# Shaping a nanobody against FliW

The target is the flagellar assembly factor FliW from Clostridiaceae. The site is a patch of largely nonpolar strand residues, bordered by loops that carry charged and aromatic side chains. The binder is a 113-residue nanobody, and both chains are numbered sequentially rather than by an antibody scheme. All structures and binding effects here are computed, and none is measured.

Target sequence: MVIDSKFFGQIEAADEDIIYFEEGLLGLEDVKKFILVDIEGESSFKCLQSADSQEIAFIVISPWEVEEGYQVDIDDEELITLQDNDLSDIFIYSIVTLSQDKMTANLIGPIILNTKTKRGKQIVLNNSKYTTKHIIKYFAKKE

Starting nanobody: QVQLQESGGGLVQAGGSLRLSCAASGNPRSLAFMGWYRQAPGKEREFVAAILINGETSYADSVKGRFTISRDNAKNTVYLQMNSLKPEDTAVYYCASIFSDYWGQGTQVTVSS

Here is the predicted structure of the unmutated complex.
């Protein structure tokens, strides 16, 4: 199948590449089908592209890339939503955004992907030590 | 190796406009996170604008509302539209890859009063 992206052009994808978010994302509950696109030349970042809305895409990164001690507890209820109890198929991503002169990651609201069942969910952690705007890089600090 | 080449600088009167271009050549693998910076004589280099591959943008407060960063991913090119230029915008403008430490050679922008 071909997925149109405002950012990548036409993307060839198989039906099994579609990741289904039954509840969408926070603030975008109606957008439920995504594909995970590699960003050429960037091994740490990926793009979560809506399969149905060509103008909707999120840059994502593994939270361990920006916070080595990152902790996430996925309870049994959340695993049921992802339709698998095997954590070895789980990948976790944080949405990257721009904030003034810096790039940030949302460490309190991670995206949980099950690569076996092709299901995804965004959760909100109850851990007060994480923030929605964890700084990845200050743009003003160029050498 | 990525090479970045700025163009479009020059002399302009206050209130005028310029459009800078930044073309990438070589291996453009690290163009997902691009920005413009500027350095005036005797000043530190400062951030002007950033753009991500998904079109998200951010601006320094001093240029917000006057400058617009954009990109054409098919051409591997980033643009800076500069409107309502002021003498304090006079600087060498650099295109840069934010994470991969690639920089252009710079293009001079001079705004006369």
């Amino acid at each position: 199948m071909v997925i149109d992206s405002k950012f990548f052009g036409q993307i060839e994808a198989a039906d099994e590449d579609i990741i289904y978010f039954e509840e969408g994302l926070l603030g975008l509950e109606d957008v439920k089908k995504f594909i995970l696109v590699d960003i050429e030349g960037e091994s740490s970042f990926k793009c979560l592209q809506s399969a149905d809305s060509q103008e909707i895409a999120f840059i994502v990164i593994s939270p361990w890339e920006v916070e080595e001690g990152y902790q996430v507890d996925i309870d049994d209820e959340e695993l049921i939503t992802l339709q698998d109890n095997d954590l070895s198929d789980i990948f976790i991503y944080s949405i990257v955004t721009l904030s003034q002169d810096k790039m940030t990651a949302n460490l309190i609201g991670p995206i949980i992907l099950n690569t076996k069942t092709k299901r995804g969910k965004q959760i909100v952690l109850n851990n007060s030590k994480y923030t929605t705007k964890h700084i990845i890089k200050y743009f003003a600090k160029k050498e | 190796q990525v090479q970045l080449q700025e163009s479009g600088g020059g002399l302009v009167q206050a209130g005028g406009s310029l459009r800078l271009s930044c073309a990438a050549s070589g291996n453009p693998r690290s163009l997902a996170f691009m920005g413009w910076y500027r350095q005036a004589p005797g000043k530190e280099r400062e951030f002007v604008a950033a753009i991500l591959i998904n079109g998200e943008t951010s601006y320094a407060d001093s240029v917000k509302g006057r400058f617009t960063i954009s990109r054409d991913n098919a051409k591997n090119t980033v643009y800076l539209q500069m409107n309502s230029l002021k003498p304090e915008d006079t600087a060498v403008y650099y295109c840069a890859s934010i994470f991969s430490d690639y920089w252009g050679q710079g293009t001079q922008v001079t705004v006369s009063s």

Each variant is built on and compared with the reference, the best design so far, which at first is the starting nanobody.

## CDR2 and its surroundings

The binder's Ser58, in CDR2, rests on the target's Leu98 and hydrogen-bonds to the backbone of its Gln100. Would S58H hurt predicted binding?

Yes, badly. The variant has no reliable modelled placement, which suggests that a ring fits poorly this close to the target's backbone.

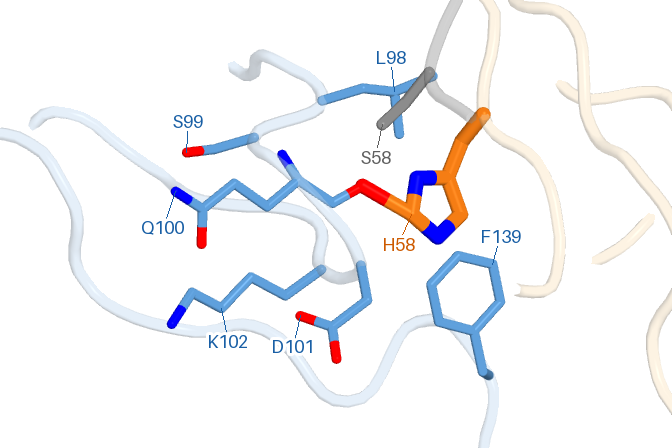
S58H near the target's Leu98 and Gln100, with the old side chain gray, the new one orange and target residues blue. Here and below, any dashes link polar atoms that lie close in one sampled model; the description keeps to bonds found in a majority of the models.

In CDR1, Phe33 touches the target's Glu42, Phe45, Ile59 and Met103. In CDR2, Ala50 meets target Phe139, while Asn54 contacts target Phe7, Ile59 and the Ala57 backbone. Does a variant with F33I, A50Q and N54D outperform the reference?

No, it is predicted to fall far short, with no dependable binding geometry. Added polarity beside nonpolar surfaces may contribute, but no single replacement can be blamed.

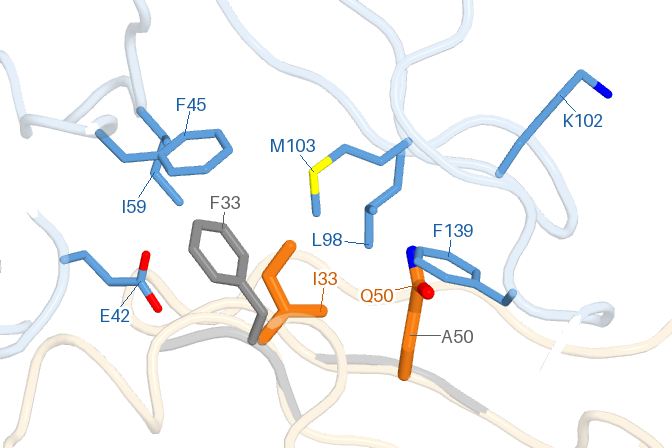
F33I and A50Q laid onto the earlier pose, near target Phe45, Ile59, Met103 and Phe139.

Ser58 holds the target's Gln100 backbone, and Ser100 in CDR3 only brushes its Glu42. Is the variant with S58D and S100V a weaker or stronger partner?

Weaker, the prediction says. Asp58 keeps serine's contacts and also bonds to the backbone of target Asp101, while Val100 remains peripheral. Binder contacts with target Ile136 and Lys142 disappear, and placing one acid near another may also be costly.

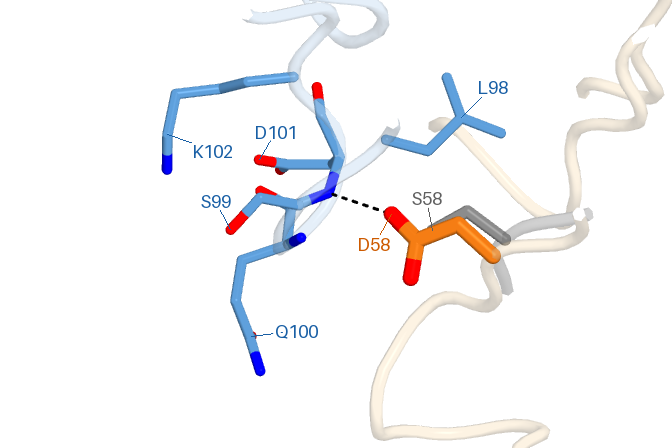
S58D beside target Leu98, Gln100 and Asp101.

Asn54 and Glu56 in CDR2 bond to the backbones of target Ala57 and Leu98, respectively, and Ile98 in CDR3 lies against target Lys137 and Phe139. Where does the combination of N54F, E56W and I98D belong: stronger binder, weaker binder or no change?

It is a far weaker binder by prediction, with no convincing placement. Two large rings may crowd the strands, though the new charge could matter too.

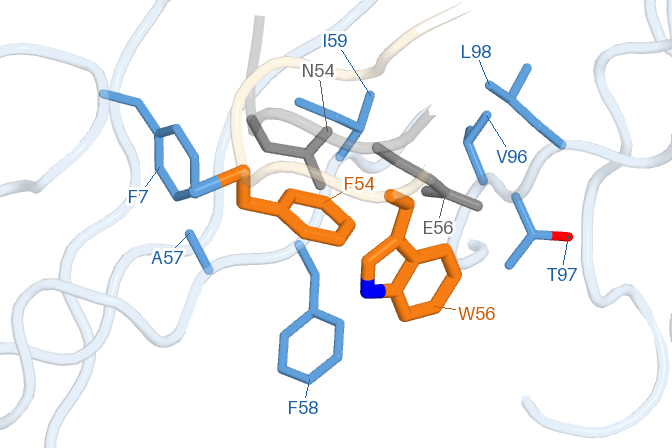
N54F and E56W near target Phe7, Ala57, Ile59 and Leu98.

Arg29 in CDR1 leans on the target's Glu40 and Gly41, and Ser58 bonds to its Gln100 backbone. Would R29H with S58M hurt how the binder sticks?

Yes, it is predicted to hurt. His29 only skims that loop. Met58 spreads over target Leu98, Ser99, Gln100 and Phe139 but loses the hydrogen bond, and the extra contact apparently fails to compensate.

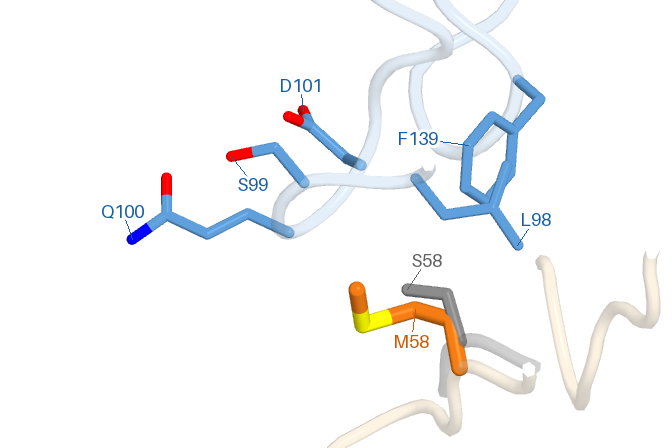
S58M among target Leu98, Ser99, Gln100 and Phe139.

Tyr59 in CDR2 hardly reaches the target's Gln100. Does the Y59R variant outperform the reference?

No, it is expected to do far worse, and its position on the target becomes uncertain. The contacts do not explain this; the tyrosine may support the nanobody's own structure.

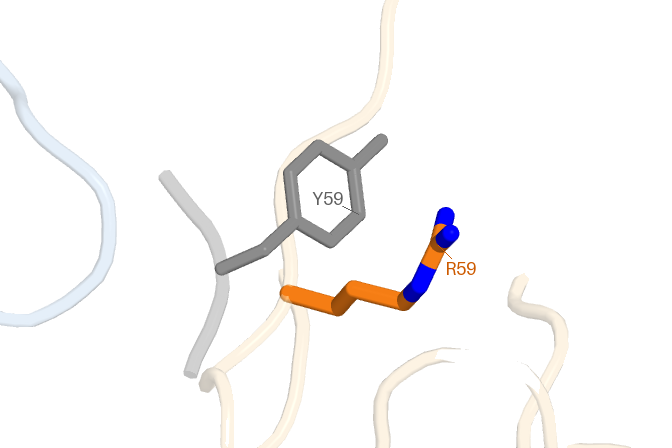
Y59R, with no target residue close enough to be drawn.

## The nonpolar patch and its rim

Leu52 in CDR2 spans the target's Ile59 and Leu98, while the backbone of Ser97 in CDR3 bonds to its Lys142. Is the variant with L52I and S97A a weaker or stronger partner?

Weaker, as modelled. Ile52 reaches only target Leu98, Ala97 makes no lasting contact, and Glu56 loses its bond to the target's backbone. Branching close to the main chain may leave position 52 too little reach.

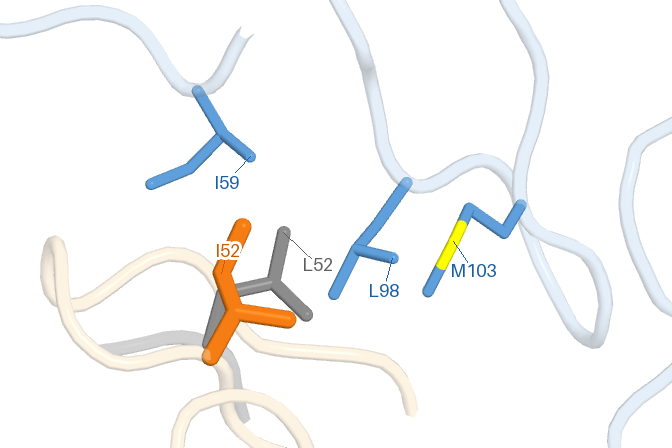
L52I near target Ile59, Leu98 and Met103.

Ile53 in CDR2 sits on the target's Phe8 and Ile59, and the binder's Ile98 on its Lys137 and Phe139. Do I53V and I98F together give a stronger binder, a weaker one or no change?

No real change is predicted. Val53 keeps both partners, while Phe98 still meets target Phe139 and bonds through its backbone to target Lys137. Both replacements stay nonpolar, which probably explains the tolerance.

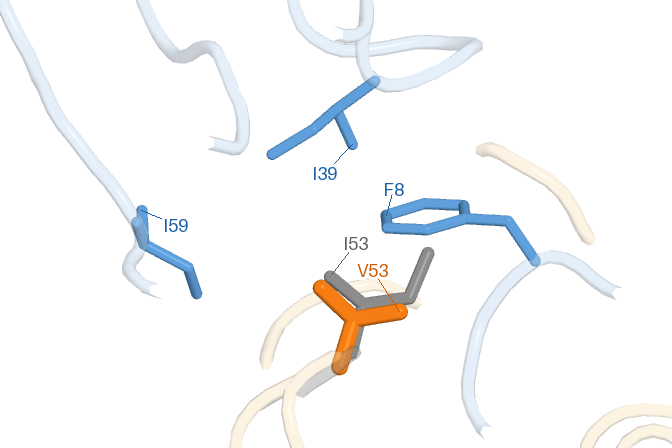
I53V beside target Phe8, Ile39 and Ile59.

Ser30 in CDR1 grazes the loop around target Gly41, and Leu52 spans target Ile59 and Leu98. Phe99 in CDR3 contacts target Phe45, Met103, Ile136 and Lys137. Would S30I, L52V and F99P hurt binding?

Yes, the prediction is weaker, and the nanobody shifts. Ile30 stays marginal, Val52 keeps only target Leu98, and Pro99 only target Met103. The smaller side chains likely cover too little nonpolar surface.

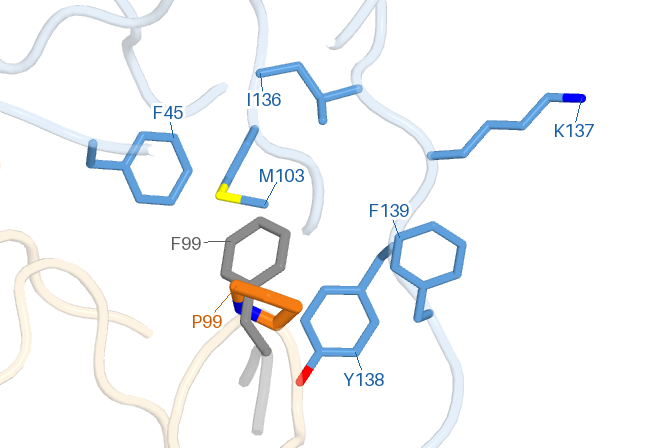
F99P near target Phe45, Met103, Ile136 and Lys137.

## CDR1, CDR3 and the target's loops

Arg29 lies against the target's Glu40 and Gly41, and Ser100 just touches its Glu42. Does the variant with R29K and S100N outperform the reference?

No, they are predicted to perform alike. Lys29 only brushes target Glu40, and Asn100 stays at the fringe, so neither original side chain seems essential.

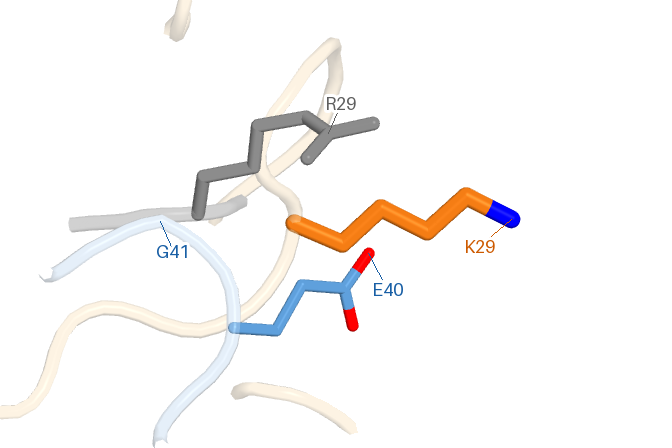
R29K beside target Glu40 and Gly41.

Glu56 and Ser58 bond to the target's backbone at Leu98 and Gln100, while Ser100 grazes its Glu42. Is the variant with E56L, S58I and S100D a weaker or stronger partner?

Much weaker, by prediction, with no trustworthy placement. Nonpolar side chains may disrupt the pair of backbone bonds, although the added acid could also be repelled by target Glu42.

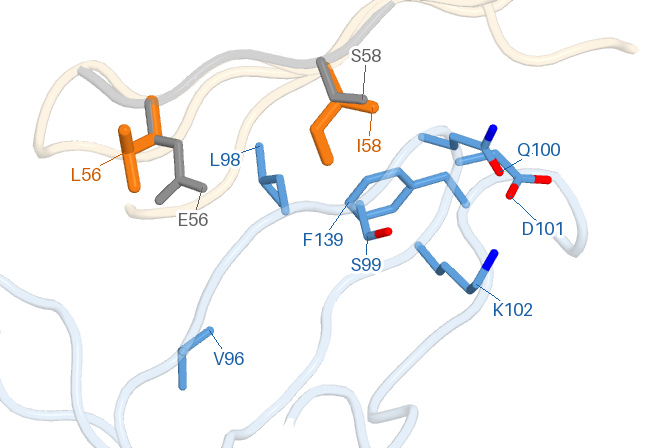
S58I and E56L laid onto the earlier pose, near target Leu98, Gln100 and Asp101.

Arg29 contacts the target's Glu40 and Gly41, Ala32 in CDR1 scarcely reaches its Ile39 and Glu42, and Leu52 spans its Ile59 and Leu98. Do R29D, A32V and L52M make a stronger binder, a weaker one or no change?

A stronger binder is predicted, and this variant becomes the reference. The nanobody repositions, with Asp29 hydrogen-bonding to target Ser43 and Ser44 and Val32 settling against target Phe45. Met52 adds target Val96 to leucine's partners. Aspartate suits serine hydroxyls and flexible methionine suits a broad nonpolar patch, but the credit belongs to the three replacements together.

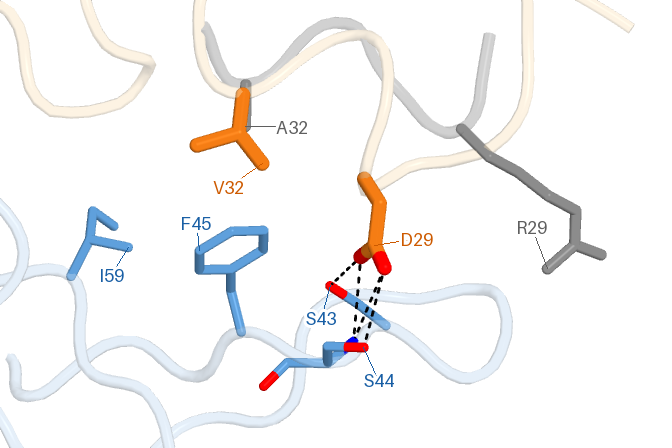
R29D and A32V near target Ser43, Ser44 and Phe45, with the old binder laid onto the new pose.

Phe33 now covers the target's Val96, Thr97, Leu98 and Met103, and Asn54 bonds to its Ala57 backbone. The binder's Ile98 only skims target Asp101 and Tyr138. Would F33H, N54M and I98H hurt binding?

Yes, they are expected to. His33 and His98 each touch target Met103 and bond to the target's backbone, and Met54 spreads toward target Phe7 and Phe8. However, the bonds to target Ala57 and Ser44 vanish, and polar rings may suit the nonpolar centre poorly.

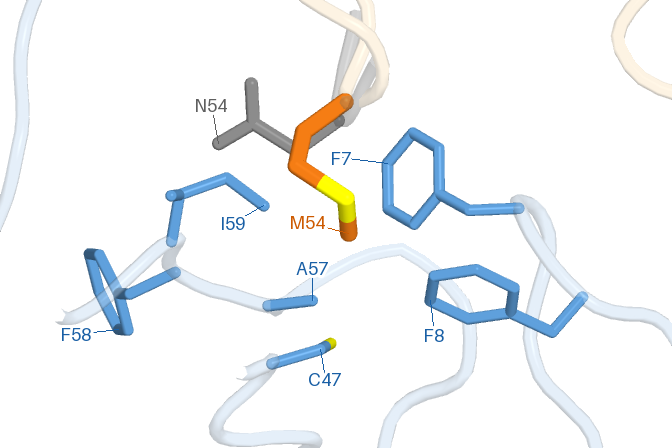
N54M among target Phe7, Phe8, Ala57 and Ile59.

Phe99 rests on the target's Phe45 and Met103, while Ser100 has no stable partner. Does the variant with F99Y and S100V outperform the reference?

Yes, it outperforms in the prediction and becomes the reference. Tyr99 keeps both contacts and adds target Ile136 and Tyr138, and Val100 also meets Tyr138. The wider coverage probably helps. S100V appeared earlier in a weaker-scoring variant, so its value may depend on the pose and the accompanying replacements.

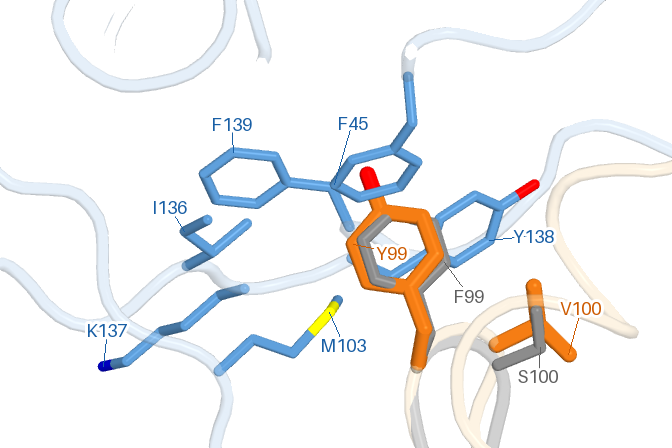
F99Y and S100V near target Phe45, Met103, Ile136 and Tyr138.

Phe33 in this reference touches the target's Leu98, Asp101 and Met103. Is the F33L variant a weaker or stronger partner?

Stronger, as modelled, so Leu33 is carried forward. It contacts target Leu98, Lys102 and Met103, and the neighbouring Val32 now reaches Met103 too. A smaller side chain that remains nonpolar apparently lets CDR1 fit more snugly in this pose.

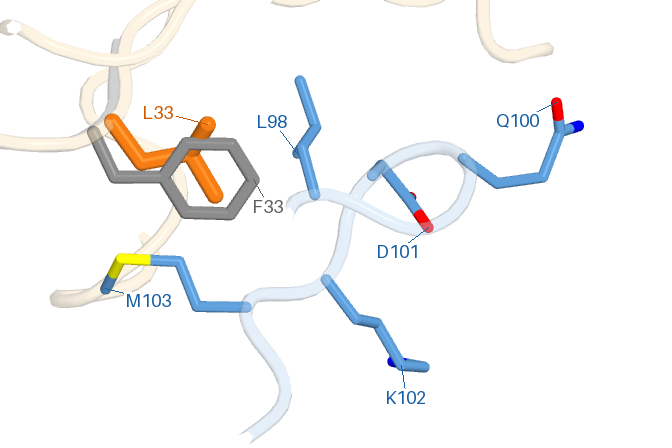
F33L among target Leu98, Lys102 and Met103.

## CDR2 along the strands

Ile53 nestles against the target's Phe8 and Ile59. Does I53R give a stronger binder, a weaker one or no change?

A weaker binder is predicted. Arg53 keeps target Phe8 but loses Ile59, and framework Tyr37 trades target Asp101 for Phe139. A long, charged side chain seems ill suited to a spot that accepts isoleucine or valine.

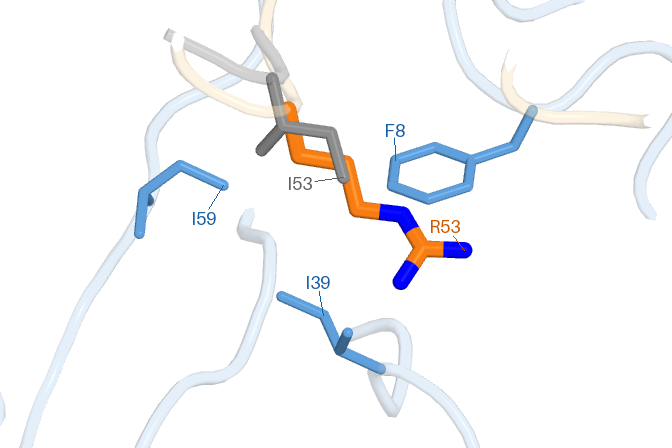
I53R near target Phe8, Ile39 and Ile59.

Asn54 bonds to the target's Ala57 backbone and touches its Ile59, while Val100 lies on its Tyr138. Would N54S with V100R hurt binding?

Yes, it is predicted to hurt. Ser54 retains only target Ile59, and Arg100 leaves Tyr138 for a salt bridge with target Glu42. That bridge apparently does not repay the lost bond and packing.

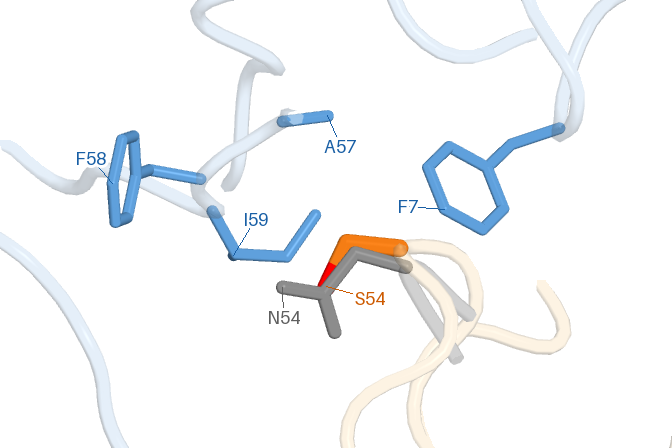
N54S near target Phe7, Ala57 and Ile59.

Glu56 and Ser58 still bond to the target's backbone at Leu98 and Gln100. Does the variant with E56R and S58H outperform the reference?

No, it is expected to do far worse, with no reliable placement. S58H alone had the same effect earlier, so the charge reversal at position 56 cannot be judged separately.

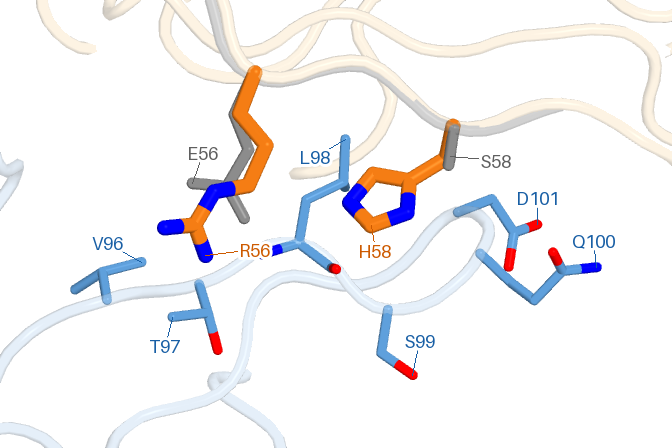
E56R and S58H laid onto the earlier pose, near target Thr97, Leu98 and Gln100.

## The whole interface

The best design carries R29D, A32V, F33L, L52M, F99Y and S100V. It is predicted to bind far better than the starting nanobody, with a confidently modelled interface.

Final nanobody: QVQLQESGGGLVQAGGSLRLSCAASGNPDSLVLMGWYRQAPGKEREFVAAIMINGETSYADSVKGRFTISRDNAKNTVYLQMNSLKPEDTAVYYCASIYVDYWGQGTQVTVSS

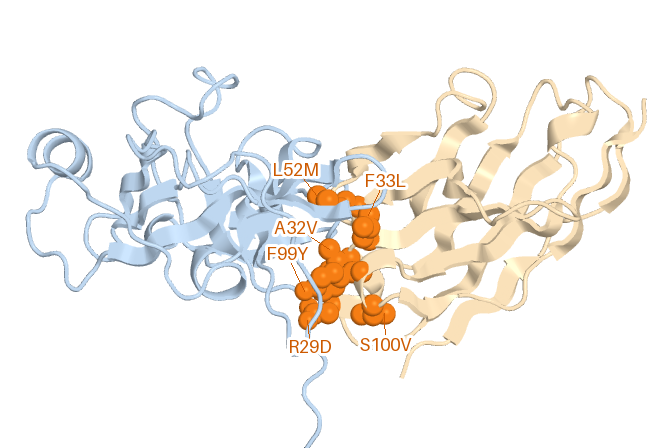
The final complex, with the target pale blue, the binder pale orange and side chains that differ from the start as orange spheres.

The predictions favor nonpolar side chains over the target's Phe45, Ile59, Leu98 and Met103: valine at binder position 32, leucine at 33 and a far-reaching methionine at 52. Position 53 suits a compact hydrophobic residue against target Phe8 and Ile59. An aromatic residue at 99, with valine at 100, extends the coverage to target Tyr138.

Around this centre, they favor Asp29 facing the target's Ser43 and Ser44, and keeping Asn54, Glu56 and Ser58, which bond to the target's backbone. Every variant altering one of those last three is predicted to bind less well, though only position 58 is changed alone. The predictions argue against enlarging Ser58, putting arginine at 53 or 59, shortening the reach of 52 or 99, and trading backbone hydrogen bonds for extra bulk.